# Reading a minibinder interface on aq_142

The target is the uncharacterized protein aq_142 from Aquifex aeolicus.

Target sequence: MRNKVLIVLAVIAGALILKSCGEPYSGAKETVGEFMEEIAEGEGRDAIKYLYPAYRDELAKNFKLPVQFTEMKPSEVLACVLSTMGRNIDEVEIKKAIAVNPNTANVVVKVEDKEGIEKFFSFTVVKEGDKWYIAKIEKYIPQVGR

Starting minibinder: GDEEELERRIREEMRGFPGDAYFLVQRVVKAFRRMRQSGSPEARKSFMNLLRLASELLPSSAVRILEKIIRRLQ

This is the structural model for those sequences.
């Protein structure tokens, strides 16, 4: 009886410790990693789910889509464009997460294409509820020599 | 019916392609069928615009499959 109670308490305590001991901004890094993986795999319709809704809508408007695309939503065209851009991705490396506040981080990513060309991007990632969303993507220019 | 058989053929021809390539092919074929059934200038313009987009976004192998499917439907 007493041993079973102690085992149950240890399991509960262990679970709580694991939940509390996560790496800072691991959720932000995971969101960016999953987004990049989905577009590299040609799954842009899954990738756009990681975009903050207002930012996704903004990106969809930025494409000069013919008004006669009656068979596809603007977000679906965005998804296909992202998948096309992702087709040439060879490697993605998350370099760092820069804290802005507890619910916001800038995640810096290196993207290497299949020709070996490297580009860096900074993702602004915001936590809303229990989920991290990409609120902005912009080109990042690293300092010389790093 | 005819729609089920067409969807099966698209799925077979697009096996091994990323999900968005398959999705885009499906939408072009749907636009083609709507154009053929309606005959309207608007449906024709919609199909031609979507075909142009697909030709720009799809890998060459998927474009060839799309063209093959459309030829069979004519």

All structures and binding effects described here are predictions, and none has been measured.

## The binder's helices 2 and 3

The first variant is Arg44Lys + Asn49Thr + Leu57Phe, all in binder helix 3. Arg44 has no steady target contact, Asn49 rests on target Phe69, and Leu57 sits against target Cys80, Val81 and Thr84. Given these substitutions, the model expects diminished binding, so the starting design remains the running best.

Phe57 keeps the backbone hydrogen bonds but packs against target Val77 instead of Thr84, while binder Asp20 loses target Cys80. The ring may fit this patch less well than leucine, though it is not tested alone.

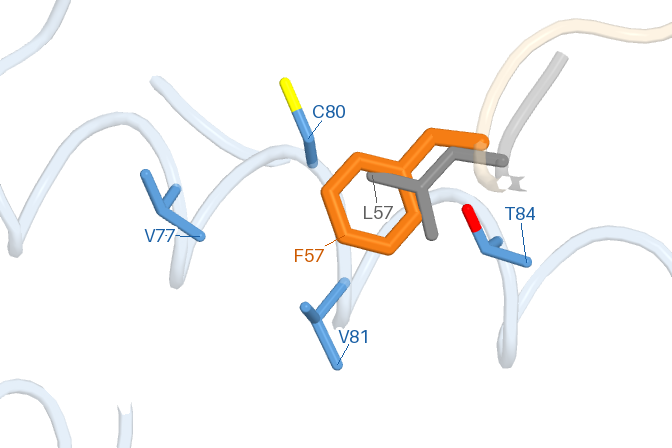
Leu57Phe beside target Val77, Cys80, Val81 and Thr84, with the old side chain gray, the new one orange and target residues blue. Throughout, dashed lines are the polar contacts of just the one model drawn; the text goes by what most predictions agree on, which may be fewer bonds.

Next is Arg27Tyr + Arg34Ser + Asn49His. Arg27 lies on target Glu71 and Met72, Arg34 hydrogen-bonds to target Thr70 and forms a salt bridge with Glu71, and Asn49 touches target Phe69. This variant is predicted to be a far worse binder than the running best. No reliable pose emerges, plausibly because two positive charges disappear from around target Glu71.

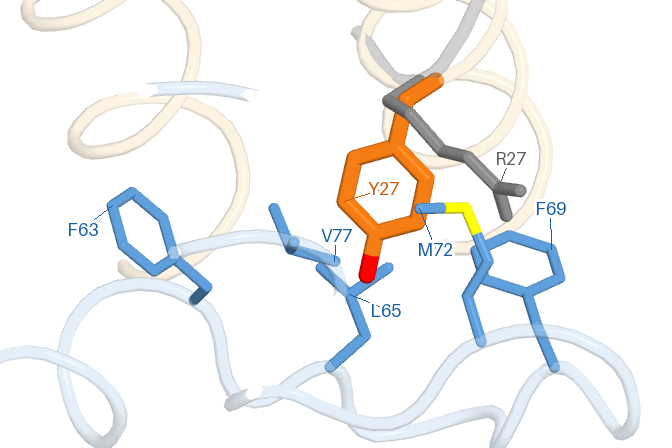
Arg27Tyr, with the old binder laid onto the new pose, near target Phe63, Leu65, Phe69, Met72 and Val77.

In Ile10Val + Pro18Arg + Met35Tyr, only the loop residue Pro18 starts with a steady contact, against target Gly42. The combination is modelled as a much weaker binder than the running best. Arg18 merely grazes target Glu41 and Gly42, and binder Gly19 loses its backbone hydrogen bonds to target Glu43 and Arg45. The loop may be displaced, but any of the three substitutions could be responsible.

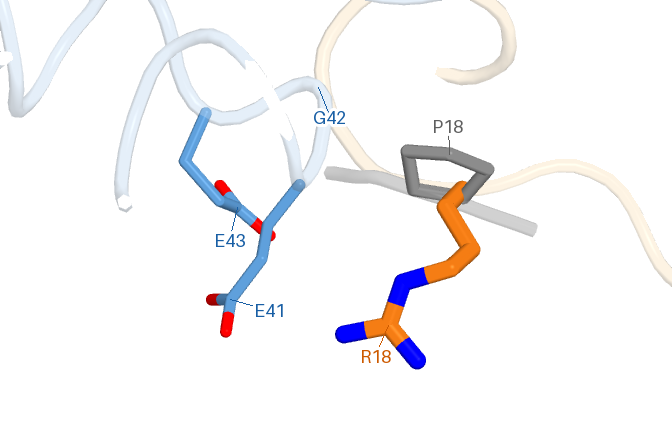
Pro18Arg beside target Glu41, Gly42 and Glu43.

Phe23Ala + Arg34Leu + Lys45Leu replaces a ring lying on target Arg45, Met72 and Glu76, the arginine paired with target Glu71, and a lysine without a steady partner. It is likely to bind far less avidly than the running best. The model cannot place it confidently, perhaps because a broad packing surface and a salt bridge go together.

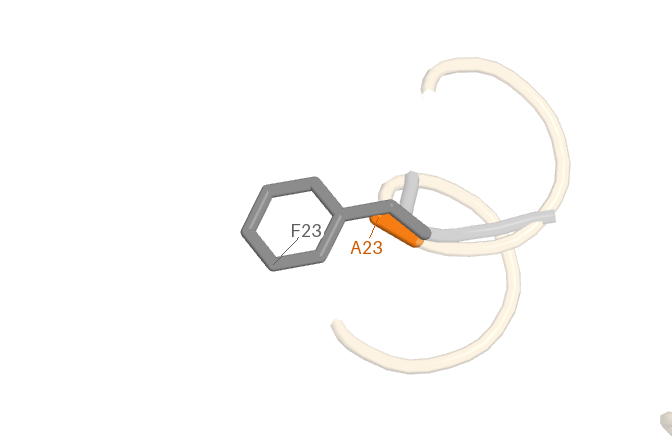
Phe23Ala, with the old binder laid onto the new pose and no target residue close enough to draw.

Asp20Glu + Lys45Ala + Leu50Ala involves both helices. Asp20 hydrogen-bonds to the backbone of target Gly42, Gly44 and Arg45 and to target Ser83, and also pairs with that arginine's charge. Leu50 touches target Glu71 and Met72, while Lys45 has no steady contact. Here the model expects greatly diminished binding, and finds no dependable pose. Glutamate's extra methylene could overshoot the hydrogen-bond network, although trimming Leu50 may also matter.

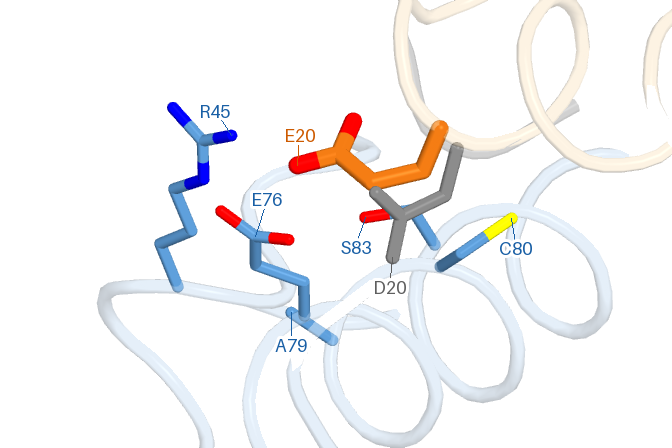
Asp20Glu, with the old binder laid onto the new pose, near target Arg45, Glu76, Cys80 and Ser83.

Arg36Lys + Pro41Glu + Ala43Gly changes three residues with no steady target contact. This variant is predicted to be a slightly better binder than the running best, and all three substitutions carry forward. The new residues also lack steady contacts, though binder Asp20 gains packing against target Arg45. The contacts offer no direct explanation.

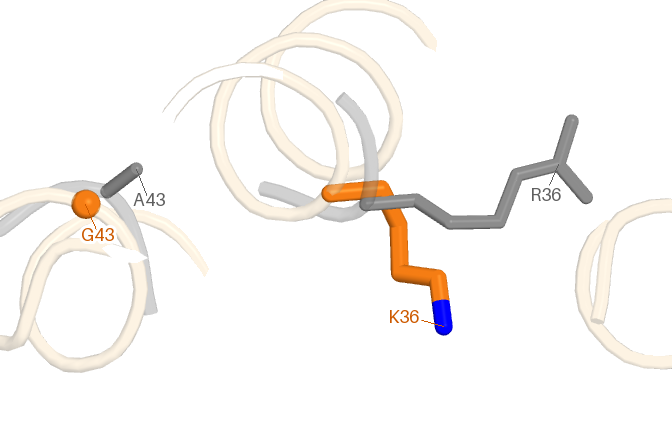
Arg36Lys and Ala43Gly, with no target residue close enough to draw.

## Around target Gly42, Arg45 and Arg87

Asp20Glu + Lys30Leu lengthens the aspartate bonded to target Gly42, Gly44, Arg45 and Ser83, and replaces a lysine resting on target Glu71. It is computed to be a much weaker binder than the running best. Again no trustworthy pose appears, now with Leu50 intact. That strengthens the inference that position 20 needs aspartate's length, although neither variant isolates it.

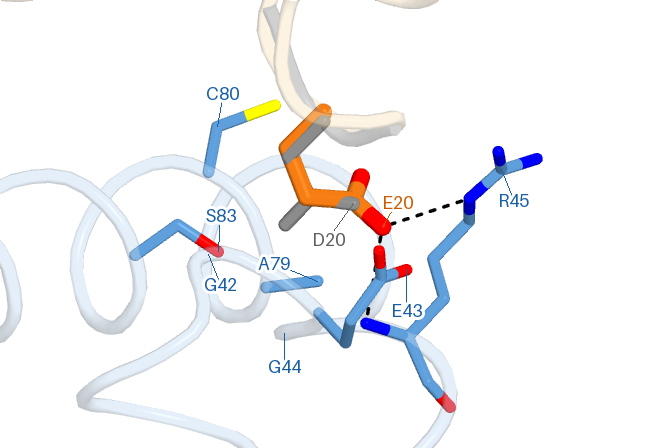
Asp20Glu among target Gly42, Glu43, Gly44, Arg45 and Ser83.

Tyr22Ala + Gln26Arg alters two helix 2 residues that do not steadily touch the target. The variant is likely to bind slightly more avidly than the running best, and both substitutions are kept. Arg26 sits near target Arg45, a like-charge pairing that hardly explains a gain. The benefit may be indirect, since binder Phe23 picks up target Cys80, and binder Glu42 and Ser46 reach target Phe69.

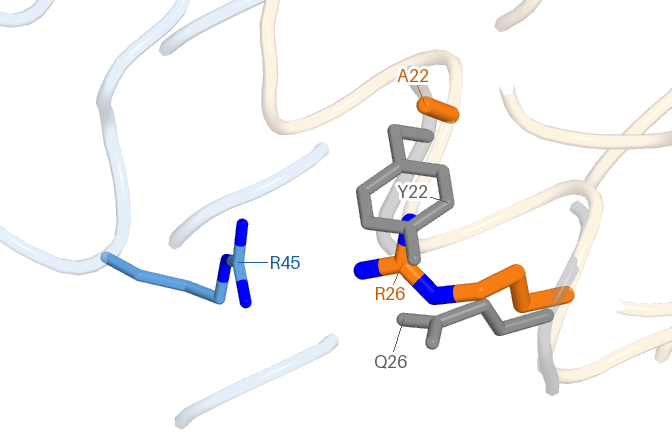
Gln26Arg and Tyr22Ala with target Arg45.

Pro18Arg + Ala21Asp replaces the proline on target Gly42 and an alanine with no steady partner. Given this pair, the model expects improved binding, and it becomes the running best.

Arg18 now hydrogen-bonds to the backbone of target Ile39, Ala40 and Ser83 and lies against target Gly42 and Arg87. Asp21 forms a salt bridge with that same Arg87. Arginine's several donors suit backbone carbonyls, and the aspartate may offset the repulsion between the two arginines. That could explain why Pro18Arg makes no such bonds in the earlier variant, though other residues differ there too.

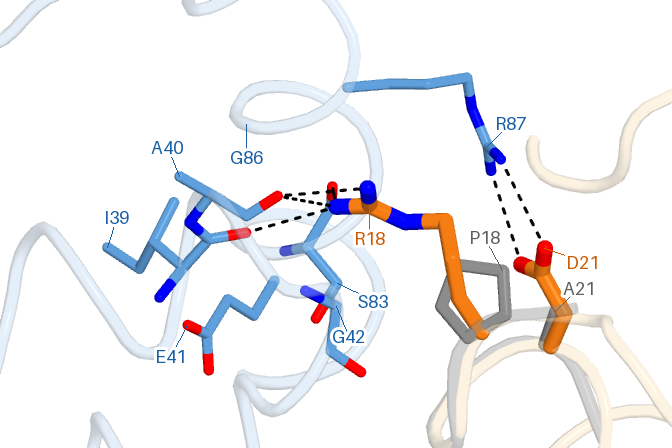
Pro18Arg and Ala21Asp near target Ile39, Ala40, Gly42, Ser83 and Arg87.

Asp21Met + Arg26Asp + Arg34Ala changes the residues next to target Arg87, Arg45 and Glu71, respectively. The prediction is a far worse binder than the running best. Met21 only packs against target Arg87, Asp26 finds no steady partner, and Ala34 scarcely reaches target Glu71. Losing both salt bridges probably outweighs any relief of repulsion at position 26.

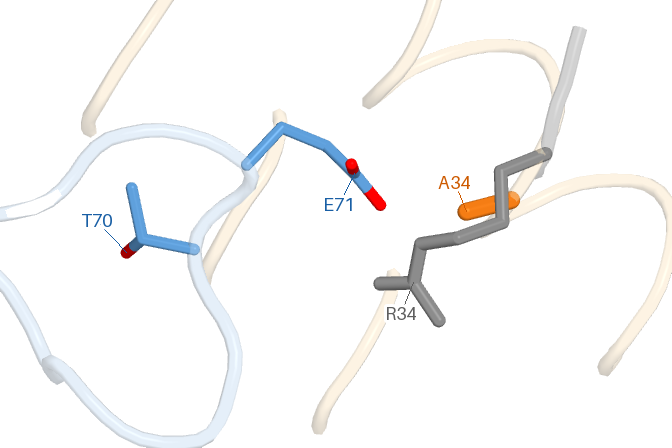
Arg34Ala beside target Thr70 and Glu71.

Arg18Gly + Lys45Ala removes the side chain bonded to target Ile39, Ala40 and Ser83, plus a lysine lacking steady contact. It is modelled as a weaker binder than the running best. Gly18 just brushes target Glu41 and Gly42, as Ala45 does target Gln68. Arginine's lost hydrogen bonds are the likeliest cause.

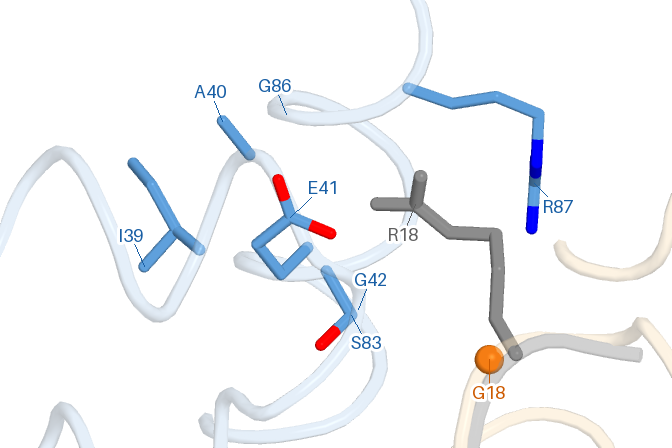
Arg18Gly near target Ile39, Ala40, Gly42, Ser83 and Arg87.

## Along target Leu65 to Met72

In Arg34His + Leu53Ile + Pro59Trp, Arg34 starts out bonded to target Thr70 and Glu71, Leu53 lies on target Phe69 and Val77, and Pro59 grazes target Arg87. The variant is likely to bind much less avidly than the running best. Its pose is too uncertain to read. Histidine, shorter and mostly neutral, is probably a poor replacement in the salt bridge, but the other substitutions may contribute.

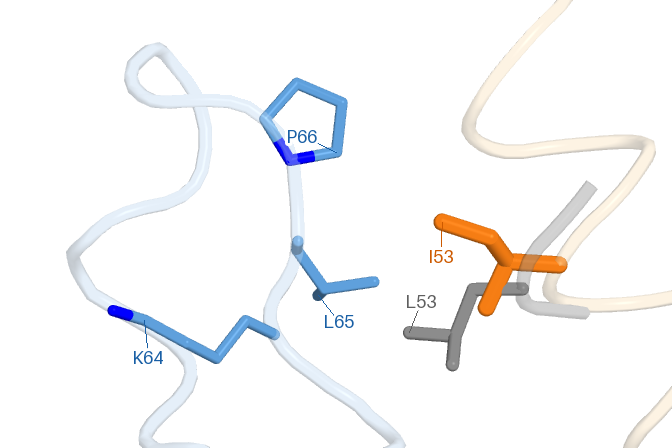
Leu53Ile, with the old binder laid onto the new pose, near target Lys64, Leu65 and Pro66.

Arg18Gly + Arg27Lys + Lys30Val changes the loop arginine bonded to the target backbone, along with residues resting on target Met72 and Glu71, respectively. The model expects diminished binding. Lys27 keeps target Met72 and adds a hydrogen bond to the Glu71 backbone, but Gly18 hardly touches the target and Val30 has no steady contact. The result fits a real contribution from Arg18.

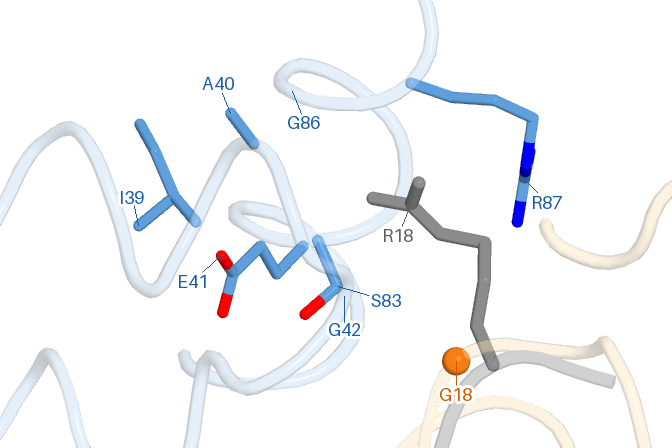
Arg18Gly with target Ile39, Ala40, Glu41, Gly42, Ser83 and Arg87.

Leu24Phe + Lys30Ala + Asn49Ile replaces residues touching target Met72, Glu71 and Phe69, in that order. This variant is predicted to be a worse binder than the running best. Phe24 adds target Cys80 and Ile49 moves to target Leu65 and Pro66, but Ala30 only skims target Glu71, and binder Leu50 and Leu53 leave target Phe69. The new packing apparently does not repay the losses.

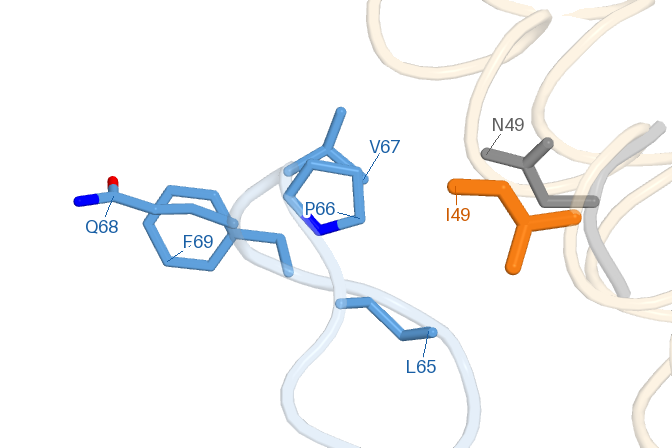
Asn49Ile along target Leu65 to Phe69.

Arg18Thr + Arg27Tyr + Leu53His spans the interface: Arg18 bonds to the target backbone, Arg27 touches target Met72, and Leu53 covers target Phe69 and Val77. It is computed to be a much weaker binder than the running best. The pose shifts, with Thr18 bonding to target Gly42 and both Tyr27 and His53 reaching target Gln68. Binder Asp20 loses its hold on target Gly42, suggesting that the new contacts come at that anchor's expense.

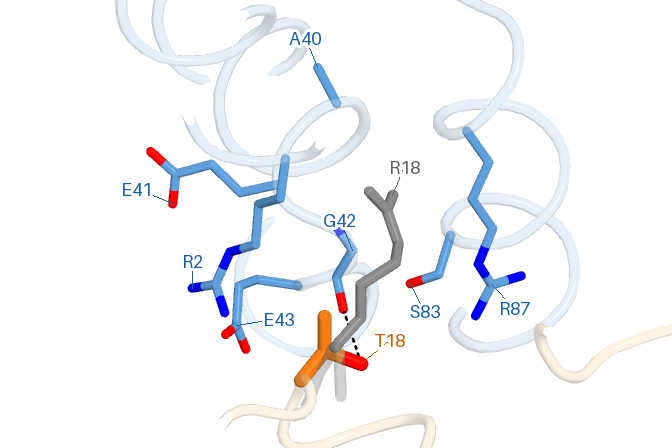
Arg18Thr near target Arg2, Gly42, Ser83 and Arg87.

In Ser46Ala + Asn49Gln + Glu67Lys, Ser46 initially hydrogen-bonds to target Thr70, Asn49 touches target Phe69, and Glu67 in helix 4 has no steady contact. The variant is likely to bind slightly more avidly than the running best, and all three substitutions are kept.

Ala46 nestles against target Pro66 and Phe69, Gln49 reaches target Leu65, and binder Lys30 gains a salt bridge with target Glu71. Lys67 has no steady partner. A small nonpolar side chain may suit the proline and phenyl rings, but the credit cannot be separated.

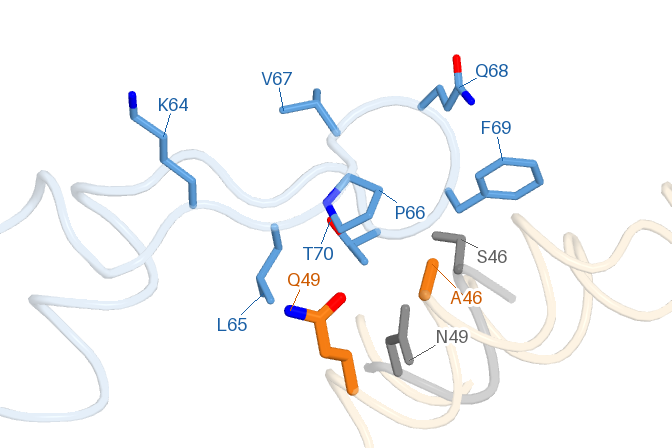
Ser46Ala and Asn49Gln along target Lys64 to Thr70.

## The whole interface

The overall best design carries Pro18Arg + Ala21Asp + Tyr22Ala + Gln26Arg + Arg36Lys + Pro41Glu + Ala43Gly + Ser46Ala + Asn49Gln + Glu67Lys. It is predicted to bind far better than the start, with a confidently modelled interface.

Final sequence: GDEEELERRIREEMRGFRGDDAFLVRRVVKAFRRMKQSGSEEGRKAFMQLLRLASELLPSSAVRILKKIIRRLQ

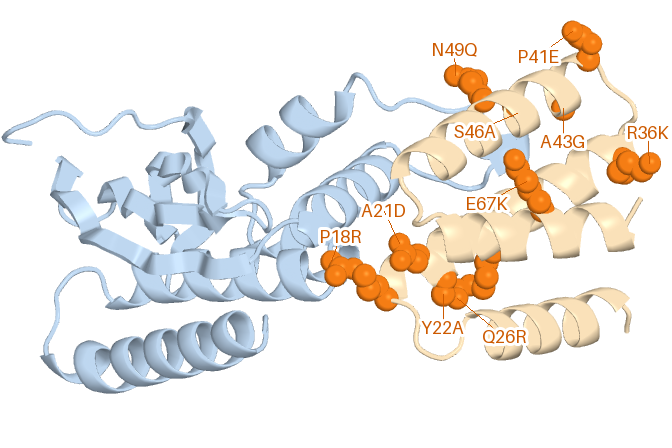
The final complex, with the target pale blue, the binder pale orange and side chains that differ from the start as orange spheres.

The predictions favor two polar anchors with nonpolar packing between them, although every variant combines substitutions, so individual roles are inferred. One anchor is a short aspartate at binder position 20, bonded to target Gly42, Gly44, Arg45 and Ser83. Beside it, binder Arg18 engages the target backbone and Asp21 pairs with target Arg87. The other anchor uses long positive side chains at binder positions 27, 30 and especially 34 around target Glu71.

Between them, the model favors hydrophobic binder residues Phe23, Leu24, Leu50 and Leu57 over target Met72, Cys80 and Val81, with a small Ala46 nearby against target Pro66 and Phe69. It disfavors variants that lengthen Asp20, remove Arg34 or an engaged Arg18, make position 30 nonpolar, shrink Phe23 or Leu50, replace Leu53, or put aromatic rings at 27 or 57.